# Reading a Mixed Surface: A Nanobody on an OB-Fold Domain

How does a binder grip a surface that is greasy and charged at once? The target is the single-stranded DNA binding protein Ssb-like OB fold domain-containing protein from Candidatus Bathyarchaeota archaeon. At the chosen site, A32, V35, M57 and A59 offer hydrophobic patches, while lysines K31 and K33 sit among acidic E36, D60, E61 and E82. Each binder side chain has to suit its own small neighborhood.

The binder is a nanobody, which reaches the target through three loops, CDR1, CDR2 and CDR3. Its residues are numbered sequentially along the chain shown. Every structure and every binding result here is computed; none has been measured.

Target sequence: MPTPQPLEQERYQKKQQIDNLRFGMKGIDVKAKIVEVPPIKPGITRWGTECYVSNAMIADETGSIRLSLWNKQIDKVRVGDEVELTNCSVSRFAGQPQLRLRRKSTMSVINHLQREAS

Starting nanobody: QVQLQESGGGLVQPGGSLRLSCAASGSTSSIITMGWYRQAPGKQRELVAAIISGGRTKYADSVKGRFTISRDNAKNTVYLQMNSLKPEDTAVYYCTAELLGERGDYWGQGTQVTVSS

Predicted structure:
Amino acid sequence: MPTPQPLEQERYQKKQQIDNLRFGMKGIDVKAKIVEVPPIKPGITRWGTECYVSNAMIADETGSIRLSLWNKQIDKVRVGDEVELTNCSVSRFAGQPQLRLRRKSTMSVINHLQREAS
Amino acid sequence: QVQLQESGGGLVQPGGSLRLSCAASGSTSSIITMGWYRQAPGKQRELVAAIISGGRTKYADSVKGRFTISRDNAKNTVYLQMNSLKPEDTAVYYCTAELLGERGDYWGQGTQVTVSS
Repeated sequence: MPTPQPLEQERYQKKQQIDNLRFGMKGIDVKAKIVEVPPIKPGITRWGTECYVSNAMIADETGSIRLSLWNKQIDKVRVGDEVELTNCSVSRFAGQPQLRLRRKSTMSVINHLQREAS
Repeated sequence: QVQLQESGGGLVQPGGSLRLSCAASGSTSSIITMGWYRQAPGKQRELVAAIISGGRTKYADSVKGRFTISRDNAKNTVYLQMNSLKPEDTAVYYCTAELLGERGDYWGQGTQVTVSS
């Protein structure tokens, strides 16, 4: 017996361009550059633990999207860094779409060769 | 790689206007941000305006309401419309481009803007 075609898996390719991201998408991979990292905001979780959040902005050649960074994630990036994100989801915060890192997500800074000025 | 060519600088009286242009050539499909920095004598380089993929714009506080950045994607050209110019806008203006897949920014040679009576 042939297995059913995995059409839904084909529609969720690992790498997505930002202008293709839609509310509710899961398991997506994005390569983008950090274009904004606002000052961190301290907070307390509902369990009473300290946390820090920055609502960064990332962009590729097609668009930009907010990325919420928490705690040590904030320290891993600077404006201008290119990051590769895996297993992210698109959620809504305050009526706007945002990209979220989940527990199984990864964020890696891509090290490109530094180009000398001409 | 990308080459940036600026034009439109010059001498203008206070209250006047100038439009700067910056044409990008080369591997332009990877550009995510284009913008303008300026540097006055004895001062640090500062961001003036930037336009990001998808159309989001950023401006320095000192130019908000007076300067407008725009981009013609078909021509890979960014424009800076500078209105209500003041002597403190006098500087060398540099076009910049930021690419996905490359570290660092591309910079043009700069164009002089002088606002003086």

## I32V, S53R, R56E and Y106F

What happens if four contact residues change together? In CDR1, I32 lies against target K33, D60 and E61. In CDR2, the S53 side chain hydrogen-bonds to the backbone of D60 and E61, and R56 covers M57. In CDR3, Y106 rests on R115.

Predicted affinity falls sharply, and the start remains the current lead. The model finds no dependable placement for this variant, so there are no new contacts to read. R56E reverses a charge in a site that is already partly acidic, which may contribute, but the four mutations cannot be separated.

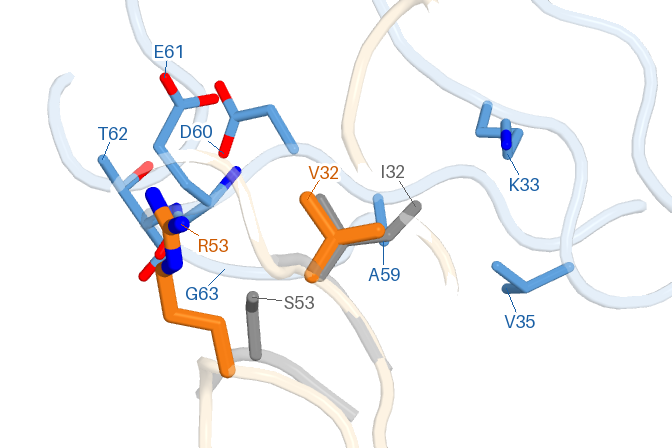
Binder mutations S53R and I32V (old side chains gray, new ones orange) laid onto the earlier design's pose, with target residues K33, V35, A59, D60, E61, T62 and G63 in blue. Here and below, any dashes link polar atoms that lie close in one sampled model; a bond that most other predictions lack is treated as absent in the text.

## I52P, S53L and D105N

Can CDR2 trade a polar contact for a greasy one? I52 sits against V35, S53 holds the D60 and E61 backbone, and D105 in CDR3 makes a backbone hydrogen bond to R115. This variant puts proline, leucine and asparagine in their places.

Again there is a sharp fall in predicted affinity, with no reliable pose, and the lead is unchanged. Proline restricts the backbone, so I52P is a plausible source of trouble, though not an isolated one.

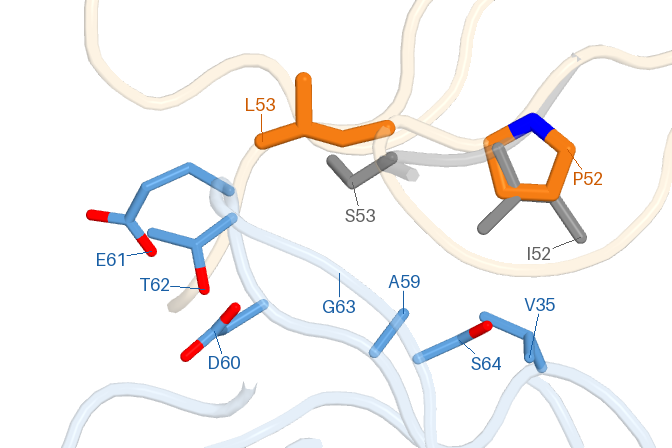
Binder mutations S53L and I52P laid onto the earlier design's pose, near target V35, A59, D60, E61, T62, G63 and S64.

## S53D, L100I and G101N

What if the next changes span CDR2 and CDR3? S53 keeps its role from before. L100 is a broad contact, touching A32, K33, D60, E61 and E82, and the backbone of neighboring G101 hydrogen-bonds to E82 and H112.

Predicted affinity drops by a large margin, and nothing is carried forward. No trustworthy interface emerges. S53D would bring a negative charge toward D60 and E61, a likely repulsion, but L100I and G101N may matter as much.

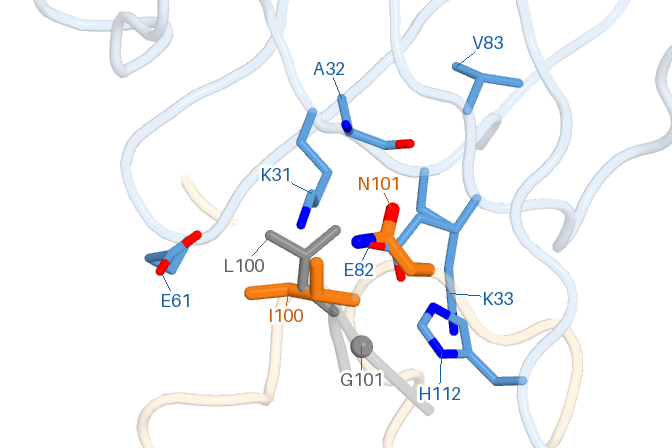
Binder mutations L100I and G101N laid onto the earlier design's pose, with target K31, A32, K33, E61, E82, V83 and H112.

## R56K

Are two positively charged side chains interchangeable here? R56 lies over M57, and lysine keeps the charge while changing the shape of the end group.

Predicted affinity falls plainly, though not drastically, so R56 stays. K56 still covers M57. Elsewhere, the salt bridge between binder E98 and target K33 disappears from the model. Whether that loss explains the fall is uncertain.

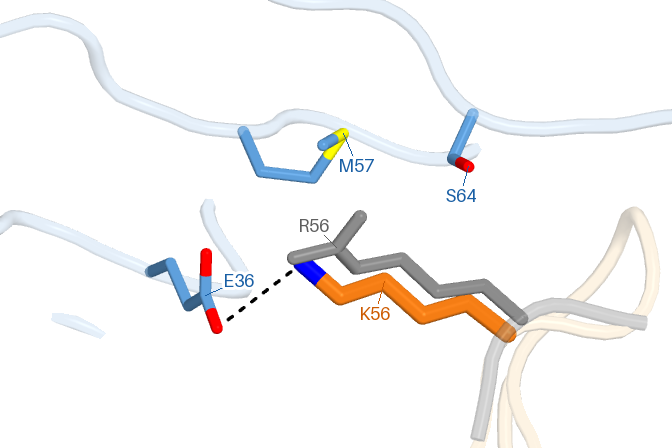
Binder mutation R56K beside target E36, M57 and S64.

## G101D

Can the glycine in CDR3 carry a side chain? G101 contributes backbone hydrogen bonds to E82 and H112, and this variant changes it alone, to aspartate.

The predicted affinity falls steeply, and the model loses any dependable pose. The lead keeps G101. Since this is a single mutation, the fall belongs to it; a likely reason is that aspartate brings negative charge close to the acidic E82.

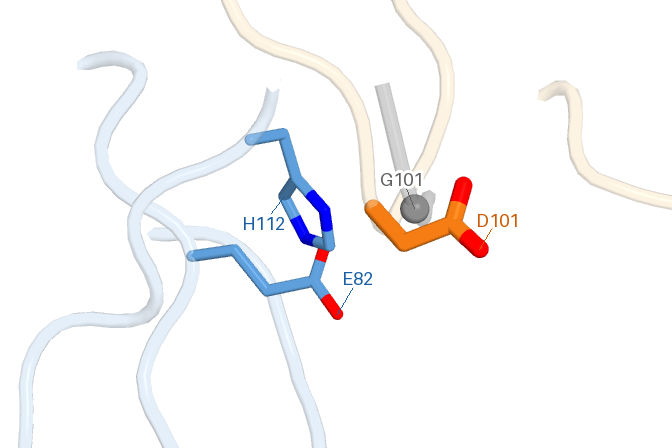
Binder mutation G101D laid onto the earlier design's pose, beside target E82 and H112.

## I32V, S53G and G55N

What if CDR1 and CDR2 get smaller, with one polar addition? I32 touches K33, D60 and E61; S53 bonds to the D60 and E61 backbone and also lies against E61 and G63; G55 has no steady contact with the target.

Predicted affinity rises, and all three mutations enter the current lead. V32 now sits against A59 and D60, G53 pairs backbone to backbone with G63, and N55 only grazes G63. L100 gains K31 but gives up D60. The E98–K33 salt bridge is absent here too, so losing it need not be costly. The smaller side chains may allow a closer fit, but the three effects are not separated.

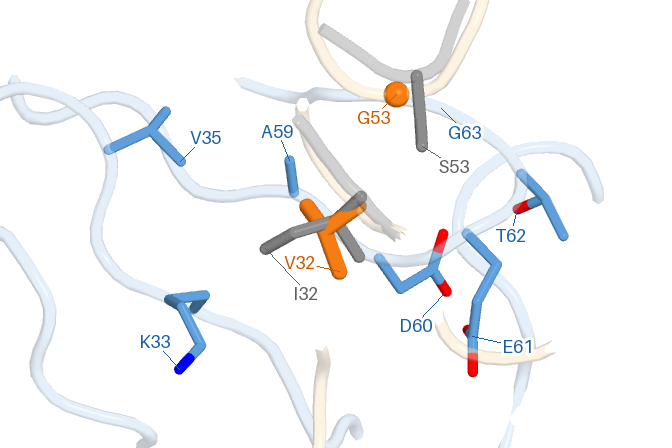
Binder mutations S53G and I32V near target K33, V35, A59, D60, E61, T62 and G63.

## S30A, L100I, G104V and Y106Q

How much can CDR3 change around this new lead? S30 in CDR1 brushes E61. L100 covers K31, A32, E61 and E82. G104 has a light contact with R115, and Y106 rests on the same residue.

The answer is a sharp fall in predicted affinity, without a usable pose, so none of the four is kept. Y106Q removes an aromatic ring that lay on R115, one possible cost among several.

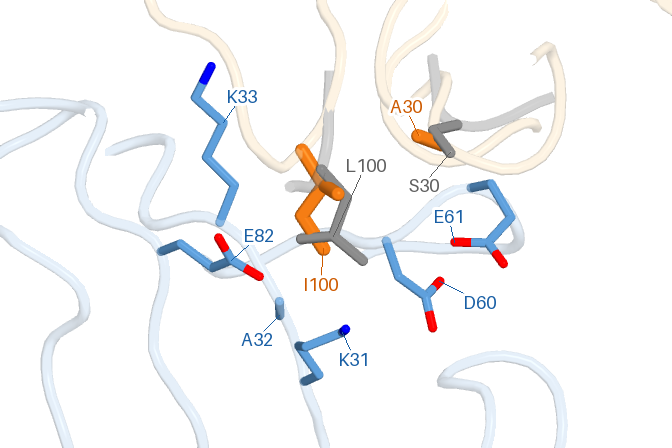
Binder mutations L100I and S30A with target K31, A32, K33, D60, E61 and E82.

## G53I, R56P, K58I and L100F

Would more hydrophobic surface help in CDR2 and CDR3? G53 pairs with the G63 backbone; R56 touches M57 and hydrogen-bonds to S64; K58 skims E36; L100 covers K31, A32, E61 and E82.

Predicted affinity rises, and the whole set joins the lead. I53 now meets E61, T62 and G63 while its backbone bonds to S64. P56 keeps M57, I58 settles against E36, and F100 adds D60 to the contacts L100 had. The likely gain is extra nonpolar and aromatic contact area, but no single mutation can claim it.

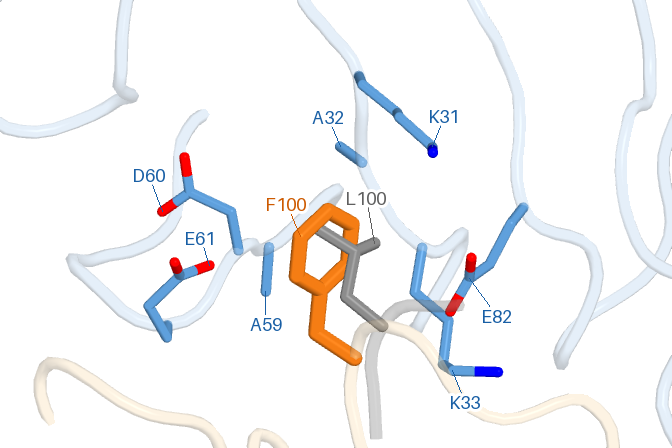
Binder mutation L100F among target K31, A32, K33, A59, D60, E61 and E82.

## G54D, F100Y, G101K and Y106L

Can polar groups now be added around F100? G54 skims S64, F100 touches K31, A32, D60, E61 and E82, and the G101 backbone bonds to E82. In this lead, Y106 has no steady target contact.

Predicted affinity falls sharply, no convincing pose appears, and the lead stands. G101K puts an opposite charge near E82, yet that attraction does not rescue the group. The contacts do not show which mutation does the damage.

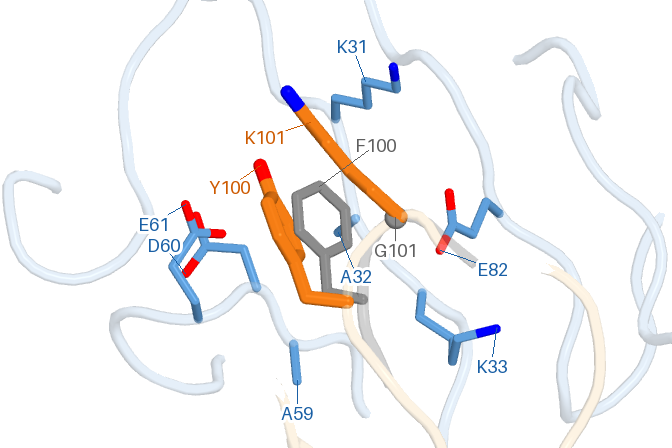
Binder mutations F100Y and G101K laid onto the earlier design's pose, with target K31, A32, K33, A59, D60, E61 and E82.

## I58K, G101H and R103E

Would a lysine near acidic E36 be an improvement? I58 rests on E36 and G101 bonds to E82 through its backbone. R103 lies against N111 and Q114, and also pairs with Q114 backbone to backbone.

Predicted affinity drops heavily, again with no pose to trust, and the lead is kept. Lysine occupied position 58 in earlier leads, so I58K alone is an unconvincing explanation. G101H and R103E remain candidates, unresolved.

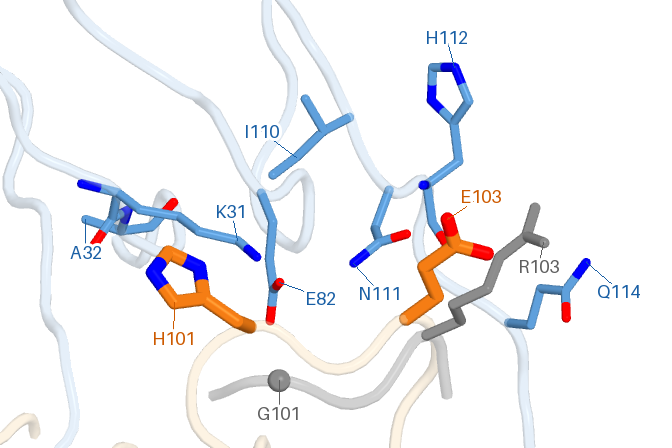
Binder mutations R103E and G101H laid onto the earlier design's pose, near target K31, A32, E82, I110, N111, H112 and Q114.

## I52L

Does it matter which greasy side chain fills position 52? I52 sits against V35 and M57. Leucine has the same number of carbons, branched differently.

It matters a great deal in the model: predicted affinity falls sharply, the pose becomes unreliable, and I52 stays. With hydrophobicity nearly constant, side-chain shape is the likely issue, though no new contacts are available to confirm it.

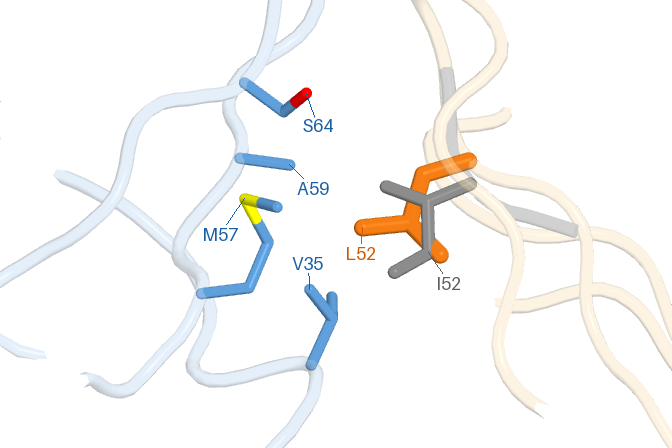
Binder mutation I52L beside target V35, M57, A59 and S64.

## G104F

Is there room for an aromatic ring at position 104? G104, in CDR3, lightly touches L113, Q114 and R115.

Predicted affinity falls by a large margin, so glycine remains. The modelled binder takes up a different pose, in which F104 has no steady target contact. The likely reason is bulk: phenylalanine is far larger than glycine.

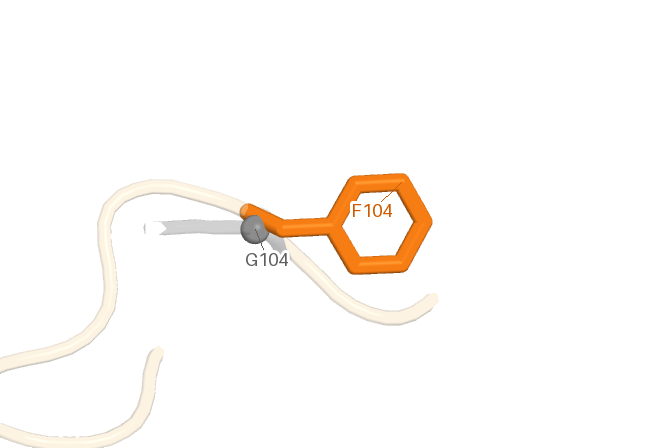
Binder mutation G104F, with the old binder laid onto the new pose; no target residue is close enough to be drawn.

## V32L, I58T, G101A and Y106L

Can a larger CDR1 side chain gather more contacts? V32 touches A59 and D60, I58 rests on E36, the G101 backbone bonds to E82, and Y106 has no steady partner.

L32 does reach further, adding K33 and V35, and T58 hydrogen-bonds to E36. Even so, predicted affinity falls sharply, and the lead is unchanged. A101 loses the bond to E82, F100 loses its contact with that residue, and L106 finds no steady partner. R45 meets A117 and R103 engages H112, but these additions do not compensate. The lost E82 contacts may be part of the cost.

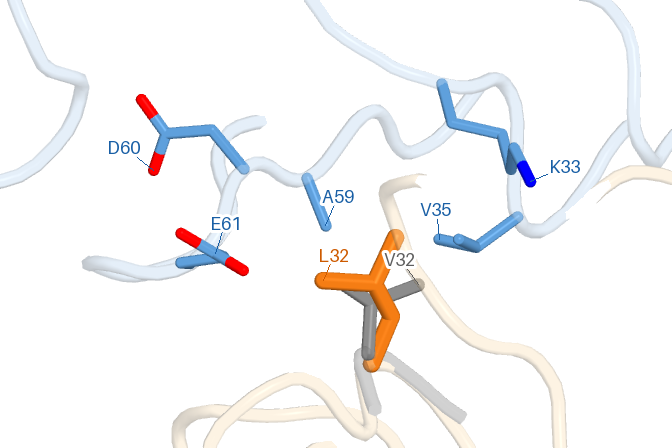
Binder mutation V32L near target K33, V35, A59, D60 and E61.

## P56T

Is a hydrogen bond worth more than a greasy contact at position 56? P56 lies against M57; threonine is more polar.

Predicted affinity falls plainly, and P56 is retained. The T56 side chain does bond to the backbone of V35, but the pose shifts and the M57 contact goes. Losing that nonpolar contact is a likely cost.

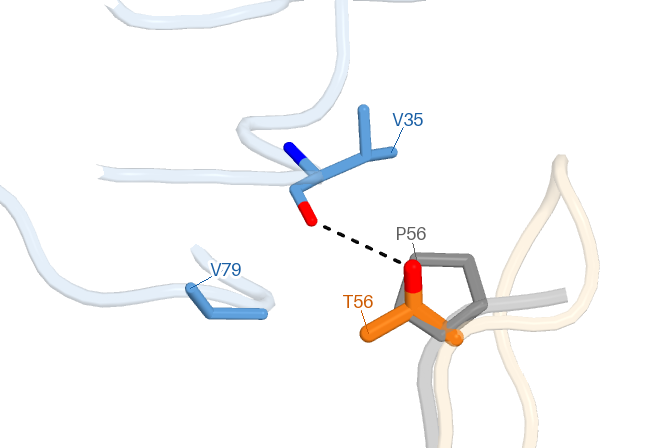
Binder mutation P56T, with the old binder laid onto the new pose, beside target V35 and V79.

## E98S

Does CDR3 need its glutamate? E98 makes only light contact with K33, I34, V35, V79 and G80, and serine is smaller and uncharged.

Predicted affinity rises, and S98 becomes part of the current lead. It makes fewer contacts, just a faint touch on K33. A charge beside nonpolar I34, V35 and V79 may have been poorly placed, so removing it could outweigh the lost contact.

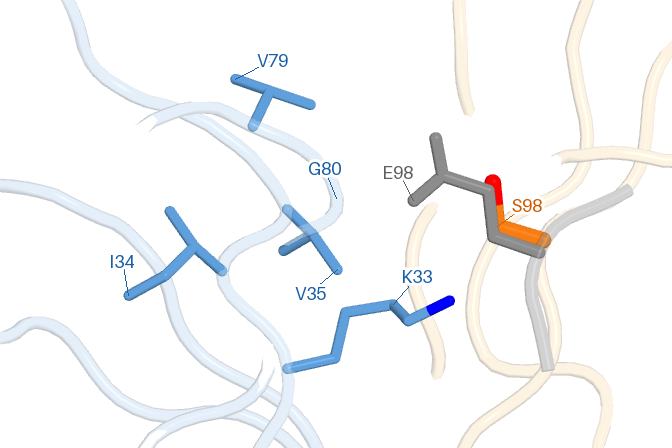
Binder mutation E98S near target K33, I34, V35, V79 and G80.

## V32E, F100K and E102W

Could charge replace grease at two central positions? V32 touches A59 and D60. F100 spans K31, A32, D60, E61 and E82. E102 bonds to K33 through its backbone and lies against R115.

Predicted affinity falls sharply, without a credible pose, and the lead holds. V32E would set a negative charge near D60, a probable repulsion, but the other two mutations are not cleared.

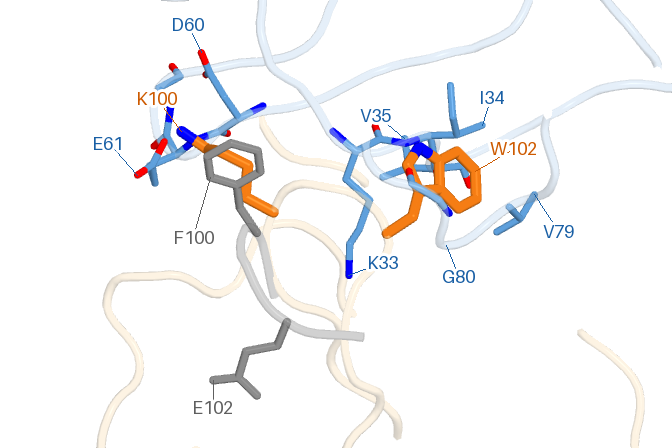
Binder mutations E102W and F100K laid onto the earlier design's pose, with target K33, I34, V35, D60, E61, T62, V79, G80 and D81.

## The best design

The best design is therefore the lead set by E98S. It differs from the start by I32V, S53I, G55N, R56P, K58I, E98S and L100F, and its predicted affinity is far higher.

Final nanobody: QVQLQESGGGLVQPGGSLRLSCAASGSTSSIVTMGWYRQAPGKQRELVAAIIIGNPTIYADSVKGRFTISRDNAKNTVYLQMNSLKPEDTAVYYCTASLFGERGDYWGQGTQVTVSS

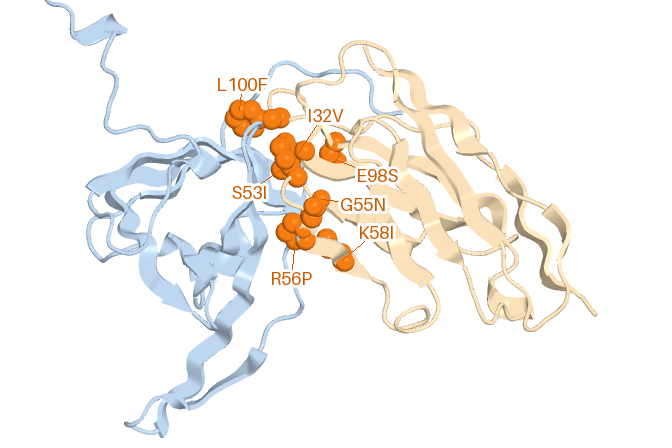
The whole final complex, with the target pale blue, the binder pale orange and the side chains that differ from the start shown as orange spheres.

## What this target wants from a binder

The predictions favor a mostly nonpolar CDR2. Isoleucine at 52, against V35 and M57, is the clearest case, since even leucine alone is costly. Proline at 56 is favored over threonine for covering M57. Isoleucine at 53 and 58 arrived in a successful group, so their separate worth is unknown.

In CDR1, a compact valine at 32 suits A59 and D60; leucine and glutamate appear there only in groups that fail. In CDR3, phenylalanine at 100 spans the mixed patch from K31 to E82. Isoleucine, tyrosine and lysine there all belong to failing groups, which is suggestive but not proof. Serine at 98 is favored over glutamate by a direct comparison.

Glycine looks important at 101 and 104. Aspartate at 101 and phenylalanine at 104 each fail alone, and every other replacement tried at either position sits in a failing group. Backbone hydrogen bonds from L99 and E102 to K33 and from G101 to E82 also run through the final interface, so CDR3's backbone seems worth preserving.

What to avoid, then, is bulk at those glycines, negative charge near D60, E61 or E82, and the assumption that one more hydrogen bond or contact must help. These are preferences of a model, and whether any of these designs truly binds remains unknown.